Target, the CRISPR system Cms protein Csm2 from Bacillaceae: MSEKFGQIYSSKGKGSTVQTLDGNRYKVEKYDLLSRSLSNEETVYFTLVKKRGEFFATNVYSNYAKYFKEHVLILEKCDYDEFCNQTLKYAKRLKAGGVTTSMIRKVYDQINRAKSISEIKRLRPQFAYIAGRNPDKRVTELMHILDYLAKQADRQSDTYLENIKQFMEAVVAYLKFVGDKDD

Starting design, a 64-residue minibinder: NFMDLSSKEQLKELEEMVEEYEKMLAESGDGDEDIENIIEYLKKMIKDLKEEIAEEEEEEEEEQ

The predicted pose of the binder on its target:
């Protein structure tokens, strides 16, 4: 089934729904990653799944995550100005969500020092650990993106490695630019 | 630091975290989607990490 998008609506203690532009509403069955990174009314992407005659939204994720999941591994083929614009917007989202460069510095340093995609894949437990310890912060979304990239990347690709490094370098640089405070 | 831990120590930390979340789920009721999503994600990573540890142990045995 093709991917769709809509606005997510959540109620405390209740499930979420996604509303498409044509006015259809779908209950969320499953999120692609932690739902706590999604704000009410934000644009999300999802797939439909049919259960017991009813359609549900599944694999729900943010518009920000969509861009990076689709472009980081092929960054050398992408419009670099658009990548920078998207990363600046993302840094503002991270800052608004309480993320500081200090929170992600060790992960960034380890990614920057990695010599192979295999070394990046070895960091996946760290991504999960950070996400699990910080469920109320937008850092969980960043760890989800990194985990996705690490999982999808071919172990043999020097290009994918460089692209992942450029992504993290840009995230950190723009996070500093938007005025986060180091701890 | 979690980053300085061995793979087996990292696995233990993640398993303990799942136990903590499962306890929170039981206290808040089984319908907390946010807690369920975290548990599912952590369990998936635990499974992957167990497989990597098993592969490393097989490679070390073959080299000996």
């Amino acid at each position: 089934m093709s991917e769709k998008f809509g606005q997510i609506y959540s109620s405390k203690g209740k499930g979420s729904t996604v509303q498409t532009l044509d006015g259809n509403r779908y209950k969320v069955e499953k999120y692609d990653l932690l739902s706590r990174s999604l704000s009410n009314e934000e644009t999300v992407y999802f797939t439909l799944v049919k259960k017991r005659g009813e359609f549900f939204a599944t694999n729900v994720y943010s518009n920000y995550a969509k861009y990076f999941k689709e472009h980081v591994l092929i960054l050398e083929k992408c419009d670099y100005d658009e990548f920078c614009n998207q990363t600046l917007k993302y840094a503002k989202r991270l800052k608004a969500g309480g993320v500081t460069t200090s929170m992600i510095r060790k992960v960034y340093d380890q990614i920057n020092r990695a010599k192979s995609i295999s070394e990046i894949k070895r960091l996946r437990p760290q991504f999960a650990y950070i996400a699990g310890r910080n469920p109320d912060k937008r850092v969980t979304e960043l760890m989800h993106i990194l985990d996705y990239l690490a999982k999808q990347a071919d172990r043999q690709s020097d290009t994918y490695l460089e692209n992942i490094k450029q992504f993290m370098e840009a995230v950190v640089a723009y996070l500093k630019f938007v005025g986060d405070k180091d701890d | 630091n979690f980053m300085d831990l061995s793979s087996k120590e990292q696995l233990k930390e993640l398993e303990e975290m799942v136990e903590e979340y499962e306890k929170m789920l039981a206290e808040s009721g089984d319908g907390d989607e946010d807690i369920e999503n975290i548990i599912e994600y952590l369990k998936k990573m635990i499974k992957d990490l167990k497989e990597e540890i098993a592969e490393e142990e097989e490679e070390e045995e073959e080299e000996q």

All structures and outcomes below were computed, and none was measured in an experiment.

## Step 1: Gln10Ile + Leu14Ile

The swaps Gln10Ile + Leu14Ile severely hurt predicted binding. In the starting binder's first helix, Leu14 had rested against target Tyr129, while Gln10 had grazed target Arg122 and Pro125. The variant could not be placed reliably on the target. Branching near the backbone may have disturbed the helix or its fit, but neither swap was tested alone.

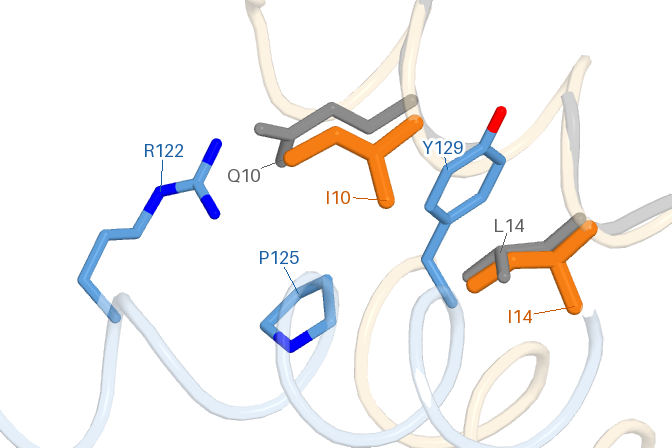
Gln10Ile + Leu14Ile overlaid on the earlier pose, with old side chains gray, new ones orange, and target Arg122, Pro125 and Tyr129 blue. Each close-up shows one of several predicted models, with close polar atoms joined by dashes; a bond that most other predictions lack is treated as absent in the text.

## Step 2: Ser7Lys + Asp34Gln

Ser7Lys + Asp34Gln left the modelled hold on the target far looser than at the start. Binder Ser7 had hydrogen-bonded to target Arg122, and Asp34, in the second helix, had formed a hydrogen bond to target Ser35 and a salt bridge with Arg36. No dependable complex emerged, possibly because the swaps added positive charge near one arginine and removed the other's negative partner.

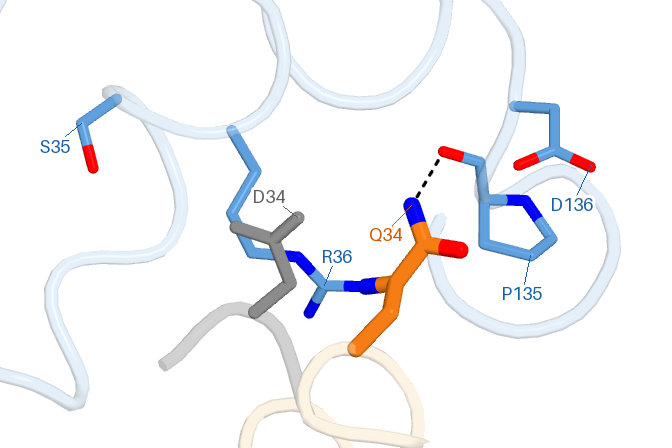
Asp34Gln beside target Ser35, Arg36, Pro135 and Asp136.

## Step 3: Ser6Val + Ile35Val

For the Ser6Val + Ile35Val variant, predicted binding strength shrank sharply, and the binder's position became uncertain. Its loop residue Ser6 had made no lasting contact, and Ile35 in the second helix had only brushed target Arg36, so the contacts did not explain the loss. The starting design remained the current lead.

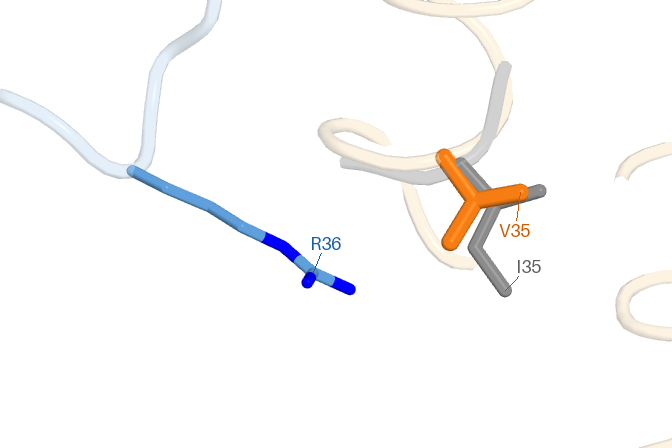
Ile35Val overlaid on the earlier pose, near target Arg36.

## Step 4: Tyr21Asn + Tyr41Phe

With Tyr21Asn + Tyr41Phe, computed association was favored over the current lead, and both swaps were kept. Binder Tyr41 had touched target Leu33 and Ala128, whereas Phe41 settled among Ala128, Ala131, Met143, His144 and Asp147. Losing the hydroxyl plausibly suited this partly nonpolar patch, although the pairing prevented assigning credit. In the first helix, Asn21 lacked the tyrosine's hydrogen bond to the target Gly132 backbone. The salt bridge from binder Glu20 to target Arg133 also disappeared.

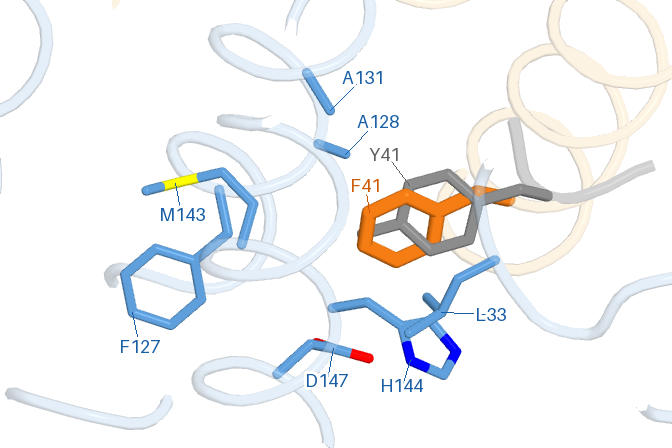
Tyr41Phe among target Leu33, Phe127, Ala128, Ala131, Met143, His144 and Asp147.

## Step 5: Asp32Glu + Asp34Leu

The Asp32Glu + Asp34Leu variant's predicted affinity decreased greatly. Both binder aspartates had formed salt bridges with target Arg36, and Asp34 had also hydrogen-bonded to Ser35 and the Arg36 backbone. Afterwards, Glu32 in the loop found no steady partner, and Leu34 leaned on target Pro135. That nonpolar contact apparently could not replace the polar network.

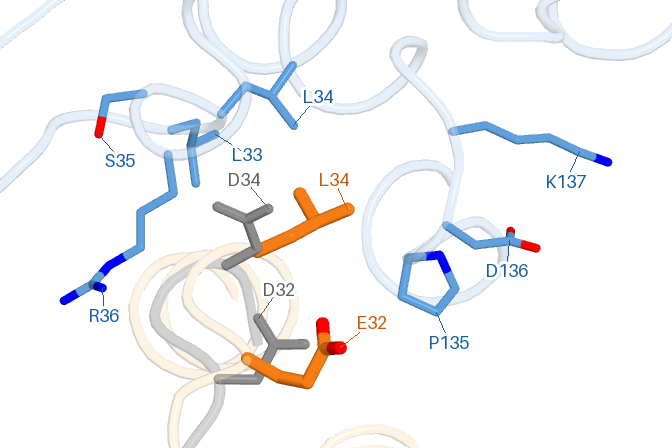
Asp32Glu + Asp34Leu near target Ser35, Arg36 and Pro135.

## Step 6: Met17Val + Ile38Ala

Relative to the current lead, Met17Val + Ile38Ala raised predicted affinity and was carried forward. Val17, in the first helix, preserved methionine's contacts with target Tyr129, Gly132 and Arg133. Ala38, in the second, kept target Pro135 but released Leu34 and Thr140. Binder Asn21 gained a hydrogen bond to the target Gly132 backbone, and binder Ile35 met Pro135, suggesting that smaller side chains let the helices sit closer to the target.

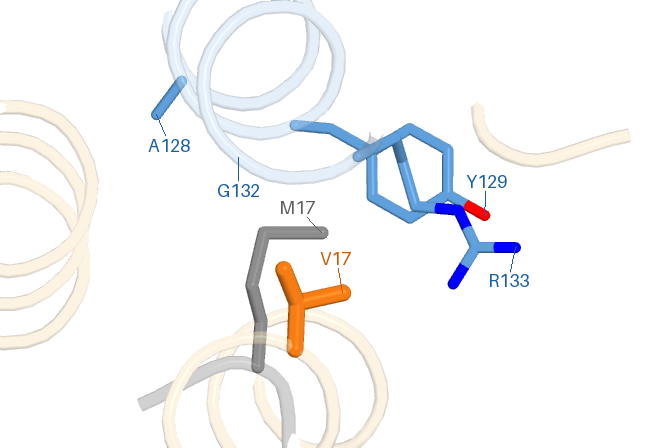
Met17Val beside target Ala128, Tyr129, Gly132 and Arg133.

## Step 7: Lys44Met + Leu49Phe

The swaps Lys44Met + Leu49Phe, both in the second helix, hurt predicted binding. Binder Lys44 had lacked a stable partner, and Met44 merely skimmed target Leu33. Phe49 lay against target Pro125 more fully than leucine had. These added contacts did not account for the decline.

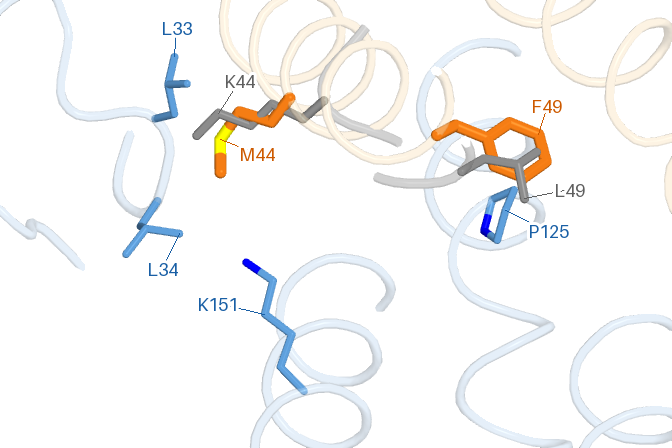
Lys44Met + Leu49Phe with target Leu33, Leu34, Pro125 and Lys151.

## Step 8: Val17Asp + Phe41Ile

Val17Asp + Phe41Ile left the modelled hold far looser than the current lead's, with no trustworthy placement of the binder. Val17 had covered target Tyr129, Gly132 and Arg133, and Phe41 had filled the patch around target Phe127, Ala131 and Met143. Burying a charge at position 17, losing the broad ring at 41, or both could have been responsible.

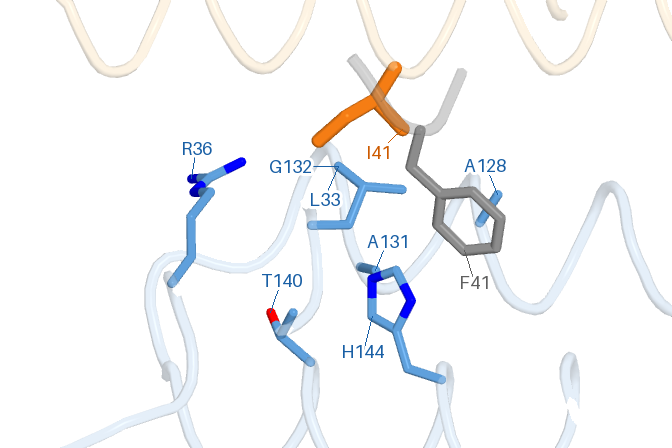
Phe41Ile near target Leu33, Ala128, Ala131, Thr140 and His144.

## Step 9: Glu19Ala + Leu49Phe

For Glu19Ala + Leu49Phe, computed binding strength shrank. Position 19 in the binder's first helix made no steady contact before or after, while Phe49 again pressed on target Pro125. Two losses sharing Leu49Phe suggested that the larger ring was unhelpful, though it was never isolated.

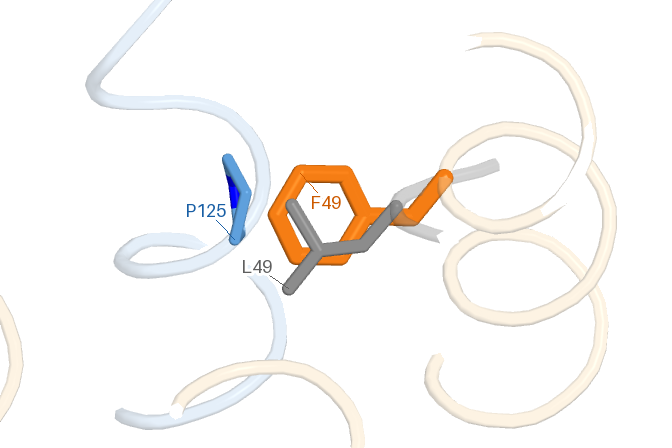
Leu49Phe beside target Pro125.

## Step 10: Phe2Met + Val17Ile

With Phe2Met + Val17Ile, predicted association was disfavored relative to the current lead. Met2, in the binder's opening loop, still contacted target Pro125, Gln126 and Tyr129, and Ile17 kept valine's partners. Binder Met3 shifted from target Gln126 to Arg122. Because the swapped positions kept their neighbors, the cause was unclear; a flat ring at 2 or a compact side chain at 17 may have fitted better.

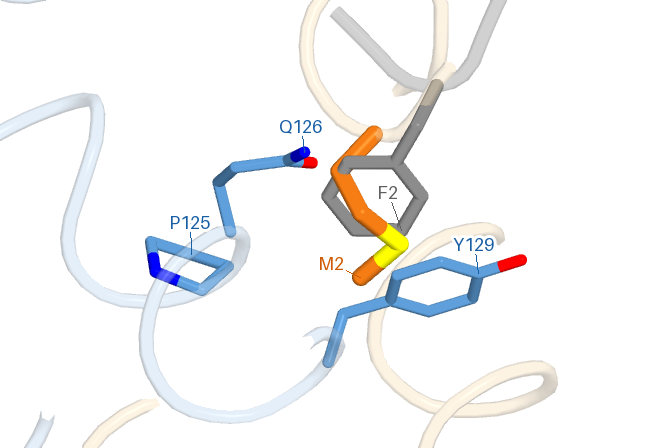
Phe2Met beside target Pro125, Gln126 and Tyr129.

## Step 11: Leu14Glu + Asp48Ser

The Leu14Glu + Asp48Ser variant's expected affinity decreased steeply, and no reliable bound arrangement was found. Binder Leu14 had lain against target Tyr129, and Asp48 had formed a salt bridge with target Arg124. Placing a charge in a hydrophobic contact and removing an ion pair were both plausible causes.

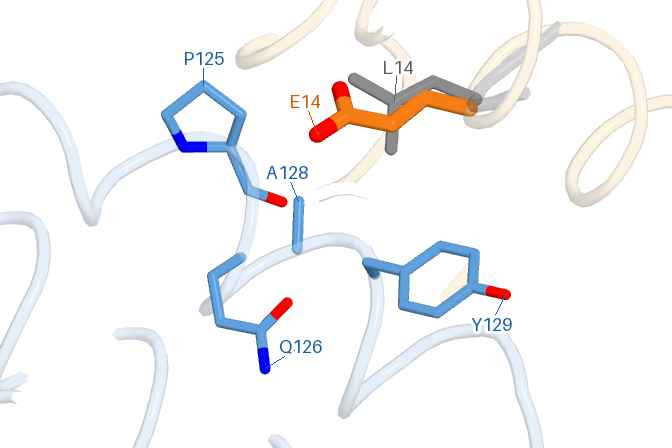
Leu14Glu overlaid on the earlier pose, with target Pro125, Gln126, Ala128 and Tyr129.

## Step 12: Phe2Met + Leu14Trp

Against the current lead, Phe2Met + Leu14Trp lowered predicted affinity drastically and left the binder's placement uncertain. Both original residues had contacted target Tyr129. Phe2Met had accompanied a milder loss in step 10, hinting that tryptophan was too bulky for position 14.

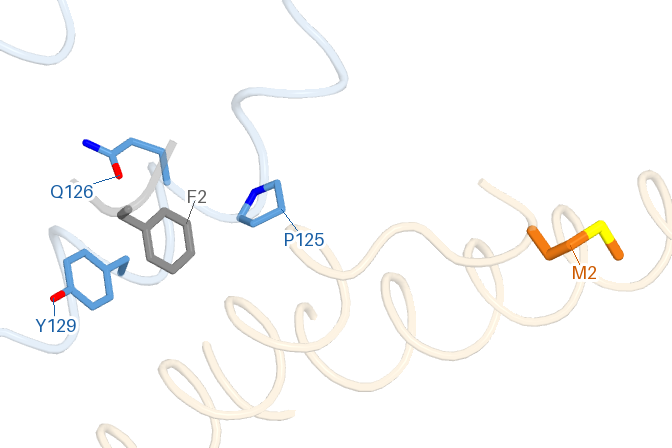
Phe2Met overlaid on the earlier pose, with target Pro125, Gln126 and Tyr129.

## Step 13: Lys44Met + Met45Ser

The swaps Lys44Met + Met45Ser made little difference to predicted binding and were not kept. Binder Met45 had rested on target Arg124, Pro125 and Ala128, which Ser45 scarcely reached, while Met44 brushed target Leu33, His144 and Asp147. Either the packing at 45 contributed little, or the swaps offset each other.

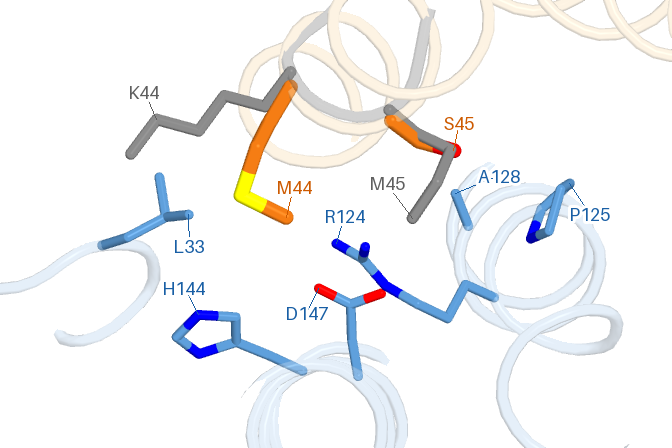
Lys44Met + Met45Ser with target Leu33, Arg124, Pro125, Ala128, His144 and Asp147.

## Step 14: Glu40Thr + Met45Phe

Glu40Thr + Met45Phe left the computed hold looser than the current lead's. In the second helix, position 40 traded a salt bridge with target Arg36 for contact with Leu33, while Phe45 retained methionine's partners. The lost bridge, threonine's poor helix propensity or the ring's bulk could each have contributed.

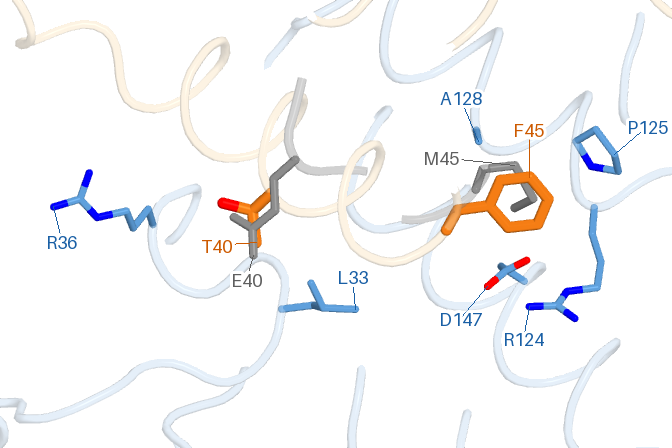
Glu40Thr + Met45Phe near target Leu33, Arg36, Arg124, Pro125 and Ala128.

## Step 15: Asn37Ala + Glu40Ala

For Asn37Ala + Glu40Ala, predicted binding strength grew, making this variant the current lead. Both binder positions let go of target Arg36: Ala37 nestled against target Ser37 and Thr140, and Ala40 lightly touched target Tyr31, Asp32 and Leu33. Binder Glu33 gained a salt bridge with target Lys137 and Phe41 reached Thr140, although binder Lys44 approached the similarly charged target Lys151. The small, helix-favoring alanines may have improved the seating of the second helix. The Glu40 bridge appeared dispensable, making it a less likely explanation for step 14.

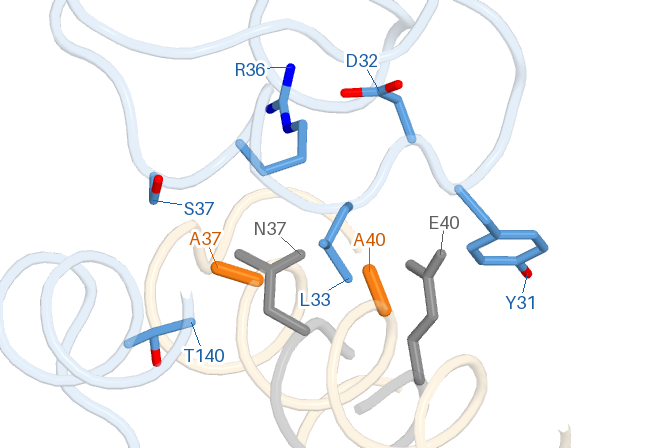
Asn37Ala + Glu40Ala with target Tyr31, Asp32, Leu33, Arg36, Ser37 and Thr140.

## The overall best design

The best design came from step 15 and carried Met17Val + Tyr21Asn + Asn37Ala + Ile38Ala + Glu40Ala + Tyr41Phe. It was predicted to bind far better than the start, with a confidently modelled interface.

Final sequence: NFMDLSSKEQLKELEEVVEENEKMLAESGDGDEDIEAAIAFLKKMIKDLKEEIAEEEEEEEEEQ

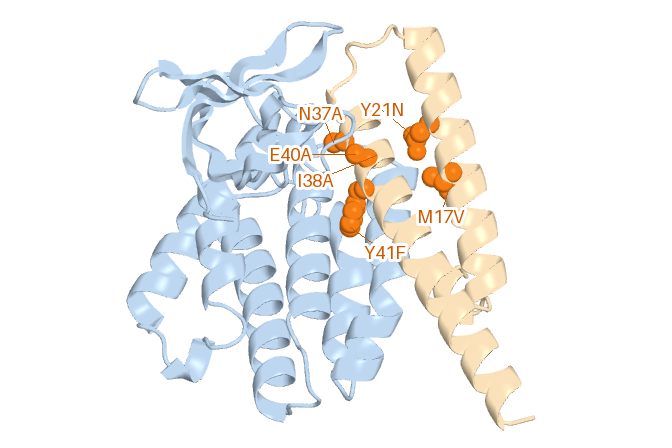
The final complex, with the target pale blue, the binder pale orange and side chains that differ from the start as orange spheres.

## What the target wants from a binder

The predictions favored a nonpolar center: binder Phe41 against target Ala128, Ala131 and Met143, and binder Phe2, Leu14 and a compact Val17 around target Tyr129. They also favored alanines at binder positions 37, 38 and 40. Polar links surrounded this center, running from binder Asn21 and Asp34 to the target backbone, from Glu33 to target Lys137, and from Asp48 to target Arg124 and Lys151.

The predictions disfavored variants that replaced binder Leu14 or Asp34, combined a charge at 17 with loss of the ring at 41, or placed methionine at 2 or phenylalanine at 45 or 49. Since all swaps came in pairs, these single-position preferences remained inferences. Overall, the modelled target favored close fit from smaller side chains over added hydrophobic bulk.